# Nanobody variants against a Nocardia YbaB/EbfC protein

A binder at this site has to cover exposed leucine, isoleucine and methionine side chains while accommodating the charged residues that lie among them. Burying the nonpolar groups is generally favorable, whereas taking water away from a charge is costly unless a partner replaces it. The site, formed by helices and adjoining loops, belongs to a YbaB/EbfC DNA-binding family protein from Nocardia, and the binder is a nanobody (VHH). All structures and effects described here are model predictions, plausible but untested by experiment.

Target sequence: MSDSDIHPEVQAALDAARDLRHKIADLRERIDAIRARRPSPSGAVIPEVDAMGRLTDLYLAPGTVDRFGCAELISEITAAIRESSADAARQYELLMDSDPWSEEPQAPEAARAEQVS

Starting nanobody: EVQLVESGGGLVQPGGSLRLSCAASGFTFSAYSMSWVRQAPGKGLEWIGRIRSDGSTKYNPSLKSLVTISRDNSKNTLYLQMNSLRAEDTATYYCALGGGGGNRLKLLYRFQKGYWGQGTTVTVSS

A model of the two together, with the target as the first chain:
Amino acid sequence: MSDSDIHPEVQAALDAARDLRHKIADLRERIDAIRARRPSPSGAVIPEVDAMGRLTDLYLAPGTVDRFGCAELISEITAAIRESSADAARQYELLMDSDPWSEEPQAPEAARAEQVS
Amino acid sequence: EVQLVESGGGLVQPGGSLRLSCAASGFTFSAYSMSWVRQAPGKGLEWIGRIRSDGSTKYNPSLKSLVTISRDNSKNTLYLQMNSLRAEDTATYYCALGGGGGNRLKLLYRFQKGYWGQGTTVTVSS
Repeated sequence: MSDSDIHPEVQAALDAARDLRHKIADLRERIDAIRARRPSPSGAVIPEVDAMGRLTDLYLAPGTVDRFGCAELISEITAAIRESSADAARQYELLMDSDPWSEEPQAPEAARAEQVS
Repeated sequence: EVQLVESGGGLVQPGGSLRLSCAASGFTFSAYSMSWVRQAPGKGLEWIGRIRSDGSTKYNPSLKSLVTISRDNSKNTLYLQMNSLRAEDTATYYCALGGGGGNRLKLLYRFQKGYWGQGTTVTVSS
């Protein structure tokens, strides 16, 4: 013998779990959208990096390879990537920073719906 | 890809000390905050503290006198020094990428992305 009715507390728990999954997906999208582009000191090199500092694109102004010697070009690229990665890390930290003692609000009692943040 | 591997756990006597290590790879370790979180058997997650890229720390107030977090950016390694250990400090200890540890949403995100280690177990027993 089974009760076929869904208990209101079970339904509220299912709704809260769905809402949490959507919030995780939203956070993932915001992090995945992080891009940083900081130019080299000369302005000739502009890399693009993601939230973890991985290179996703690299722009060299026309004539850059003719303008710089090998060591100078390596220095320009390295400096720009370091600065871009630092900027991406700052963006990630701003998004992820929170008071560690804060509790996320629990889902309210079954008769009430409020957003979990 | 981000990898975090904790080590240094084991059996320790009450009153003893232990240092845990977390080896990090797959990201620019020196640019990010790192945190320690623990879970005692049958209990929820407890945030221990975090260390920022500049070395500044913040601790769970209930643990502040017992723990010290440090990092060696040249070795991509995060450390947790624990002193005056008691039976209630028996837990699995995890390192995590990022400073926020108590937020369930951010904890689950980091778990989903693999931004947690597998943990190292500390048992405090006589």

Numbering runs sequentially along each chain and follows no antibody scheme. Every round makes its changes in the nanobody, on the best design so far, and is compared with that design.

In the starting model, Y32 of CDR1 lies against target M52, A89 and Y92 and hydrogen-bonds to the backbone of target A51. Its neighbor S33 hydrogen-bonds to target E93, and R52 of CDR2 forms a salt bridge with target D97. CDR3 covers target M52, M96 and a helical face running from L20 to I31.

## The CDR3 glycine stretch and the interface rim

Round 1 makes G98Y, which is predicted to weaken binding. This glycine opens a run of glycines in CDR3 and has no stable contact with the target. With tyrosine there, the nanobody cannot be placed reliably. One possible reason is that the loop needs the small size or backbone freedom of glycine.

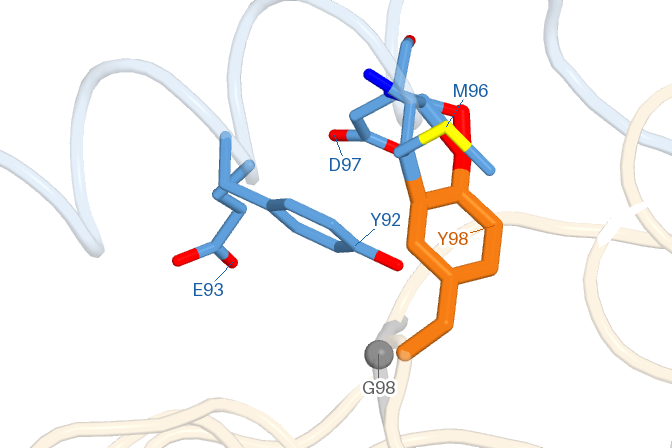
G98Y near target Y92, E93, M96 and D97, with the old side chain in gray, the new one in orange and target residues in blue. Throughout, dashed lines are the polar contacts of just the one model drawn; a bond that most other predictions lack is treated as absent in the text.

Y59P, in round 2, is predicted to be neutral and is not kept. The CDR2 tyrosine has no lasting contact, and proline only grazes target W101. Elsewhere, binder K58 gains a salt bridge with target D99, binder G100 gains a backbone hydrogen bond with target M96, and binder K106 moves its hydrogen bond from the backbone of target M96 to that of L95. These rearrangements bring no net advantage.

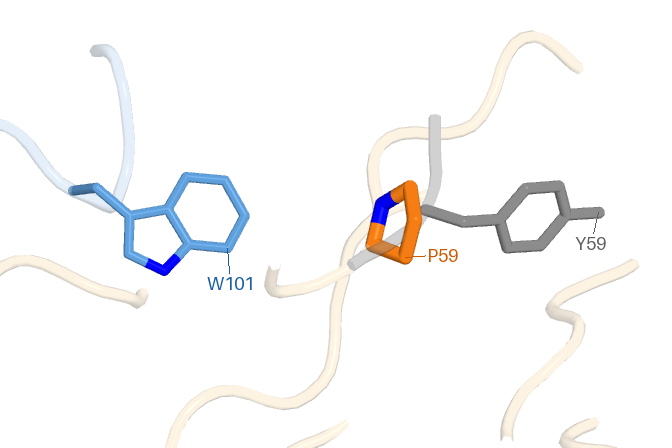
Y59P beside target W101.

In round 3, the predicted effect of G98Q is negative. As with tyrosine, no dependable binding arrangement emerges. Since a flexible polar side chain and an aromatic one both do poorly, the likely problem is the loss of glycine itself.

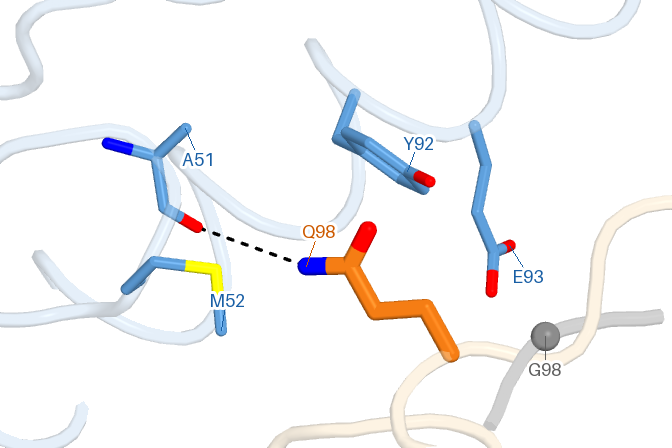
G98Q with target A51, M52, Y92 and E93.

Round 4 introduces Q112S and leaves predicted binding essentially unchanged. The CDR3 glutamine brushes target I24 and R28, and serine keeps only a light touch on R28. Such marginal contacts appear to contribute little, and the change is not carried forward.

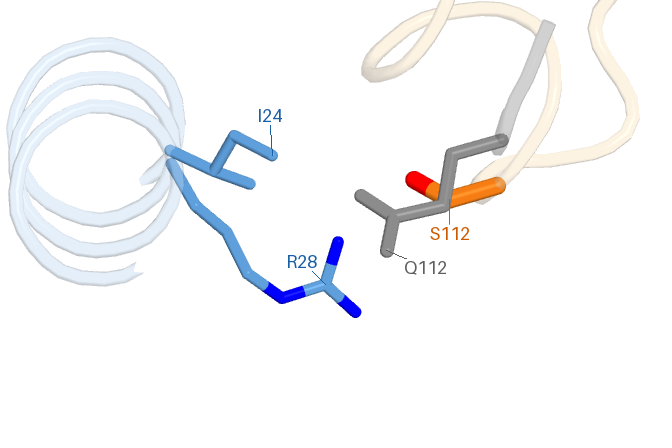
Q112S next to target I24 and R28.

## CDR1 and CDR3 along the target helices

The round 5 variant, G102S+K106I+Q112L, underperforms in silico. Beforehand, binder K106 rests against target M96 and hydrogen-bonds to its backbone, while the other two positions make only glancing contacts. Isoleucine cannot supply that side-chain hydrogen bond, which may matter. However, the variant has no trustworthy pose, and the three changes cannot be separated.

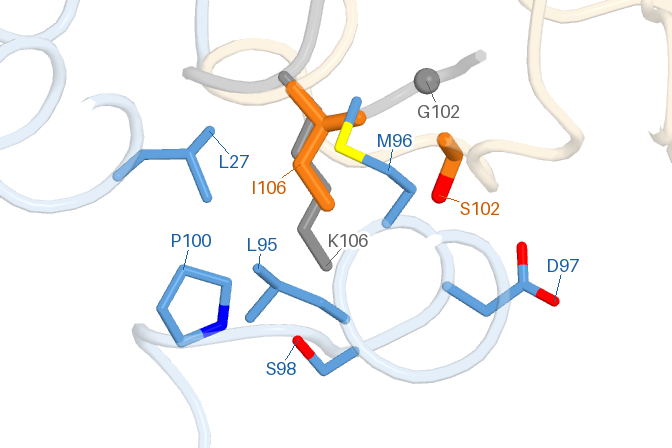
K106I and G102S with target L27, L95, M96, D97, S98 and P100.

Round 6 combines A31D+L97R+K106L, and predicted binding is weaker. Again the complex cannot be modelled with confidence. Charges replace binder A31, which skims target A89, and binder L97, which lies against target M52, while the amino group of K106 is removed. Charge beside nonpolar surface is a plausible cost, though no single change is isolated. The starting design remains the best so far.

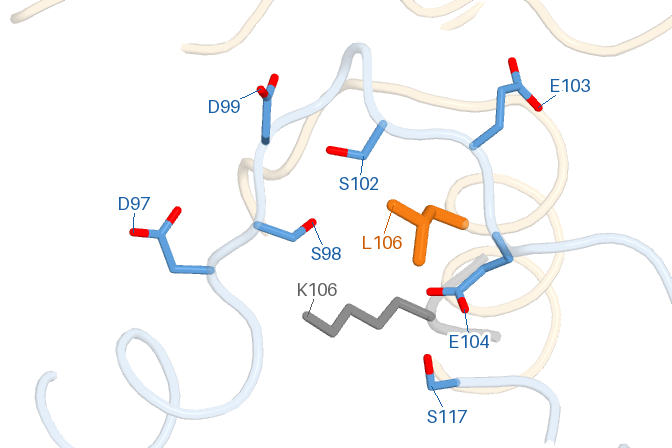
K106L, with the variant laid onto the earlier design's pose, near target D97, S98, D99, S102, E103 and E104.

A31R+K113F, in round 7, is predicted to strengthen binding. In CDR1, R31 extends along target S85, A86 and A89 and hydrogen-bonds to the backbone of target R82, despite approaching that residue's positive charge. In CDR3, F113 lies against target I24 and R28, where lysine had only skimmed R28. Binder G100 also gains a backbone hydrogen bond with target M96, as binder K106 loses its own bond to that residue. Fuller coverage of the helices probably explains the gain, although the share of each change is unknown. Both are carried forward.

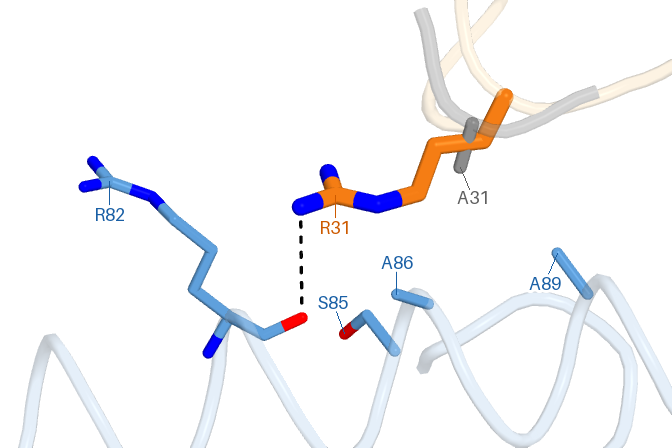
A31R alongside target R82, S85, A86 and A89.

Round 8 tests K58H+Y109P, which is predicted to be deleterious. Binder Y109 spans target L27, R28, I31 and M96, and proline keeps none of these contacts. Histidine at position 58 gives up only a faint contact with target W101. The pose shifts, with binder L105 leaving target K23 and I24 and binder K106 leaving target M96. Proline is the likelier cause, because it removes a large ring and constrains the backbone, but it is not tested alone.

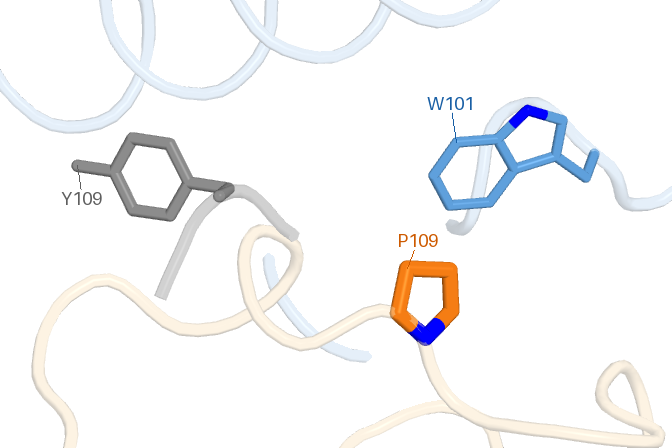
Y109P, with the old binder laid onto the new pose and target W101 drawn.

For N103R+F113M, in round 9, the predicted effect is negative. Binder position 103 trades a slight contact with target E103 for closer contact with E104, and M113 still meets target I24 and R28. Framework W47 loses its contact with target W101. An aromatic ring may fit position 113 better than a flexible chain, but the contacts do not clearly explain the result. The round 7 design stands.

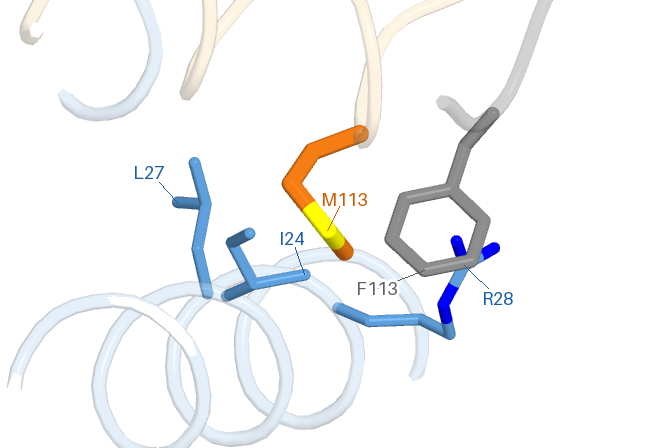
F113M facing target I24, L27 and R28.

## The surface around target M52 and M96

In round 10, Y59F+R110L+Y115G outperforms the best design so far in silico. Binder L110 contacts target M96, as arginine did, and may suit that nonpolar side chain better because it brings no charge. Position 59 loses its light contact with target W101, and glycine at 115 gives up the tyrosine's contacts with target M52 and Y92. The contacts alone do not account for the gain, which belongs to the combination. All three changes are carried forward.

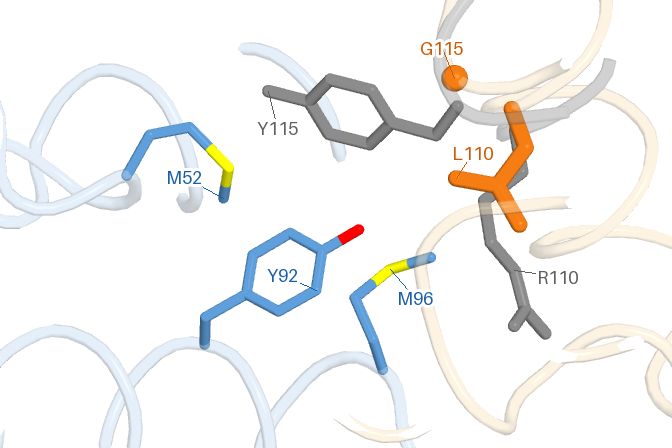
R110L and Y115G with target M52, Y92 and M96.

Round 11 makes L97I+G100A, with a neutral predicted effect. Binder I97 preserves both the contact with target M52 and the hydrogen bond from its own backbone to target Y92. Binder A100 preserves the backbone hydrogen bond with target M96. These conservative changes seem to be tolerated because the same interactions survive, and neither is adopted.

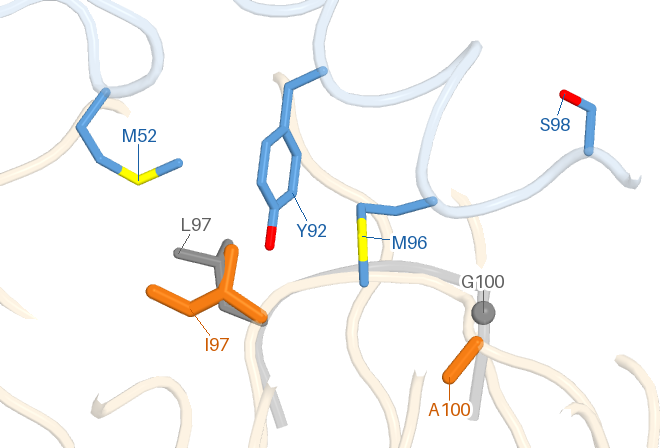
L97I and G100A near target M52, Y92, M96 and S98.

With F27P+G102D+F113L, in round 12, predicted binding is much weaker. Binder F27 and G102 had lightly touched target M52 and P100, respectively, and their replacements hold no contact. L113 loses the phenylalanine's contact with target R28 and only grazes target Y92. In the shifted pose, binder Y32 leaves target M52, and binder W47 and P61 leave target P100 and W101. A new hydrogen bond from binder K106 to the backbone of target S98 evidently does not compensate. So broad a disturbance cannot be assigned to one change.

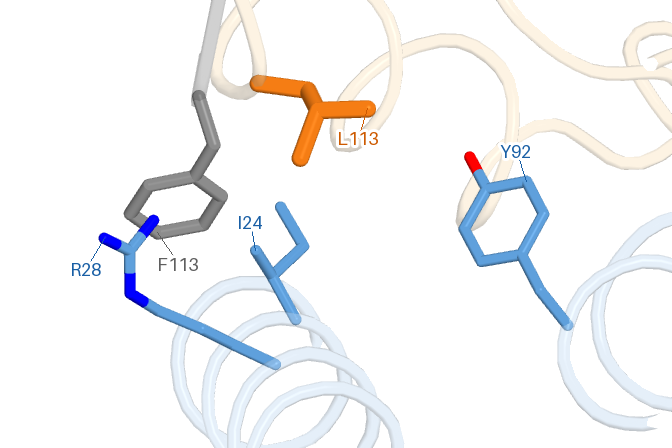
F113L with target I24, R28 and Y92.

Round 13 makes the single change G99E, which is predicted to be strongly deleterious. The glycine sits lightly against target M96, D97 and S98. Glutamate presses against target D97, bringing its negative charge close to both that residue and E93, and the backbone hydrogen bond between binder G100 and target M96 disappears. Charge repulsion and distortion of the loop probably act together.

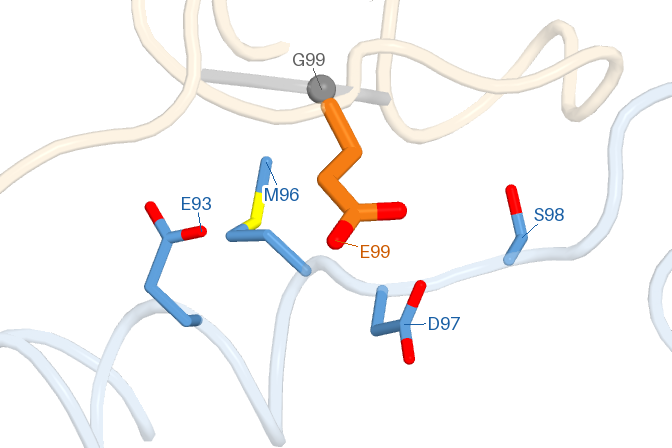
G99E among target E93, M96, D97 and S98.

L97M+G99Y+R104W, in round 14, underperforms by a wide margin in silico. Binder M97 contacts target M52 and Y92 and keeps its backbone hydrogen bond. W104 reaches target P105, where arginine had no stable partner, and binder N60 gains contact with target W101. Y99 retains only a slight contact with target M96. These mostly added contacts do not explain the loss, although a need for glycine at 99 would agree with round 13.

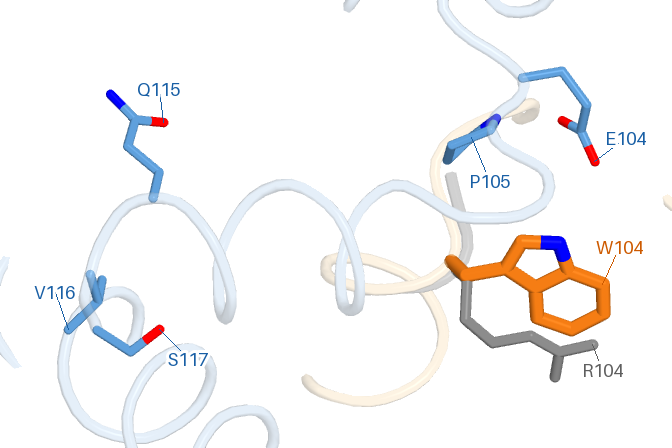
R104W near target E104, P105, Q115, V116 and S117.

Round 15 pairs G98M+G102Y and is predicted to weaken binding. Position 98 exchanges a glancing contact with target Y92 for one with M96, and position 102 loses its touch on target P100. The backbone hydrogen bond from binder G100 to target M96 is again lost. The result fits the apparent preference for glycine at 98, though G102Y may contribute. The round 10 design remains the best so far.

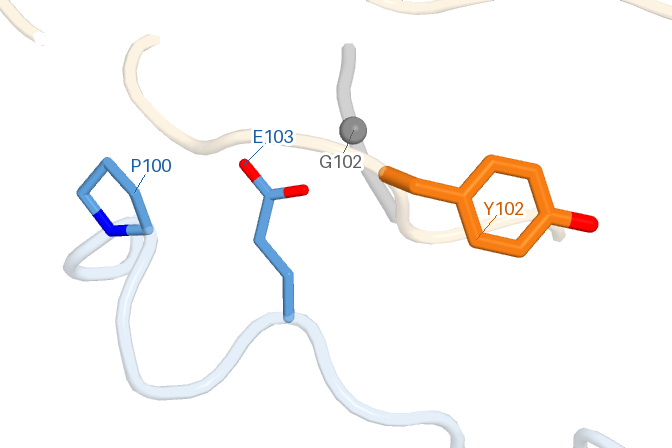
G102Y with target P100 and E103.

In round 16, G115Y is predicted to be beneficial. Where glycine had no stable contact, the restored tyrosine lies against target M52 and hydrogen-bonds to target R54. The pose shifts, and binder W47 and P61 lose their contacts with target P100 and W101, apparently at an affordable cost. This single change suggests that round 10 gained through Y59F, R110L or both, in spite of Y115G. The tyrosine is kept.

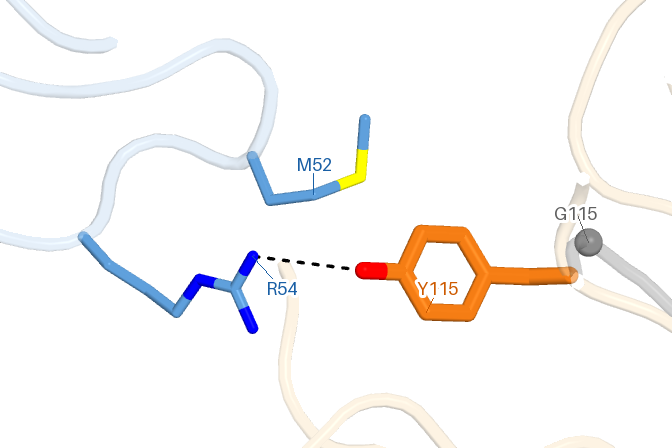
G115Y beside target M52 and R54.

Round 17 applies G99I+L105I+Y115N, and the predicted effect is negative. Binder I105 keeps the leucine's contacts with target L20, K23 and I24. However, N115 loses the hydrogen bond to target R54 and scarcely reaches M52, I99 sets a nonpolar branch against target D97, and the pose shifts. Earlier rounds point to positions 99 and 115 as the probable causes, and the variant is set aside.

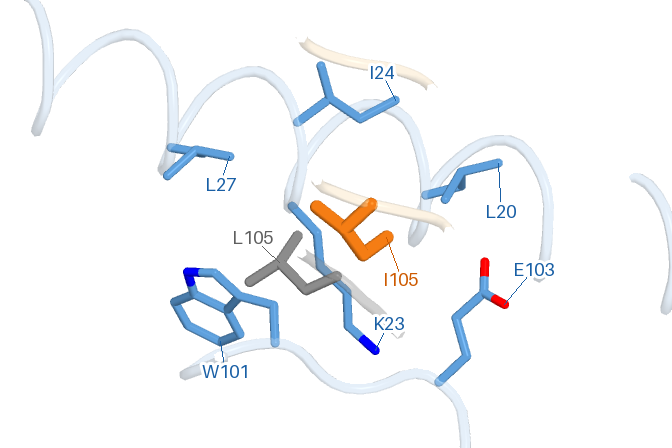
L105I with target L20, K23, I24, L27, W101 and E103.

## The interface as a whole

The best design overall comes from round 16 and differs from the start by A31R+Y59F+R110L+K113F. It far outperforms the starting nanobody in silico, and its interface is predicted with confidence.

Final nanobody: EVQLVESGGGLVQPGGSLRLSCAASGFTFSRYSMSWVRQAPGKGLEWIGRIRSDGSTKFNPSLKSLVTISRDNSKNTLYLQMNSLRAEDTATYYCALGGGGGNRLKLLYLFQFGYWGQGTTVTVSS

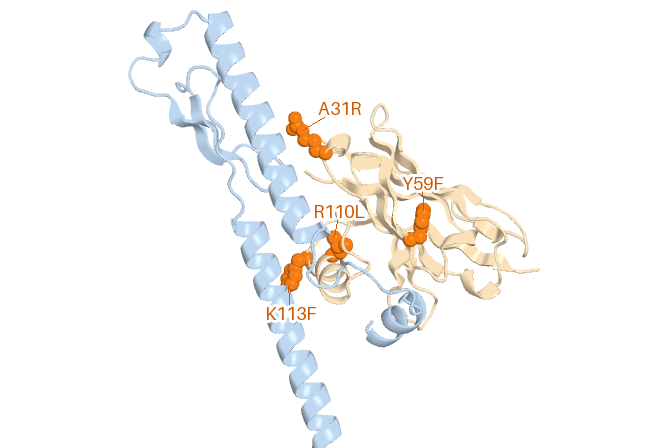
The whole final complex, with the target in pale blue, the binder in pale orange and the side chains that differ from the start as orange spheres.

The predictions favor broad nonpolar coverage of the target helix from L20 to I31. Binder L105 and L108 supply aliphatic surface there, and Y109 and F113 supply aromatic rings. Target M52 is surrounded by binder V2, Y32, L97 and Y115. The clearest evidence is for tyrosine at 115, which offers both a ring for that methionine and a hydrogen bond to target R54.

Along the target helix from R82 to D97, the favored design uses a long side chain at binder position 31, a small hydrogen-bonding residue at 33 for target E93, and a positive charge at 52 for target D97. Binder L110 and K106 cover target M96, with the lysine also bonding to the backbone of target L95. Support for R31, L110 and F113 comes from combined changes, and the roles of unvaried residues such as Y32, S33, R52 and L108 rest on modelled contacts alone.

The predictions also favor glycine at binder positions 98 and 99, probably because it lets the backbone at position 100 approach target M96. They disfavor larger side chains at these two positions, particularly an acidic one at 99 beside target E93 and D97, as well as combinations that remove the ring at 109 or 113 or the lysine at 106. Added contacts with the target loop around W101 are a poor guide to predicted binding, and preserving the helical contacts and the shape of CDR3 appears to matter more.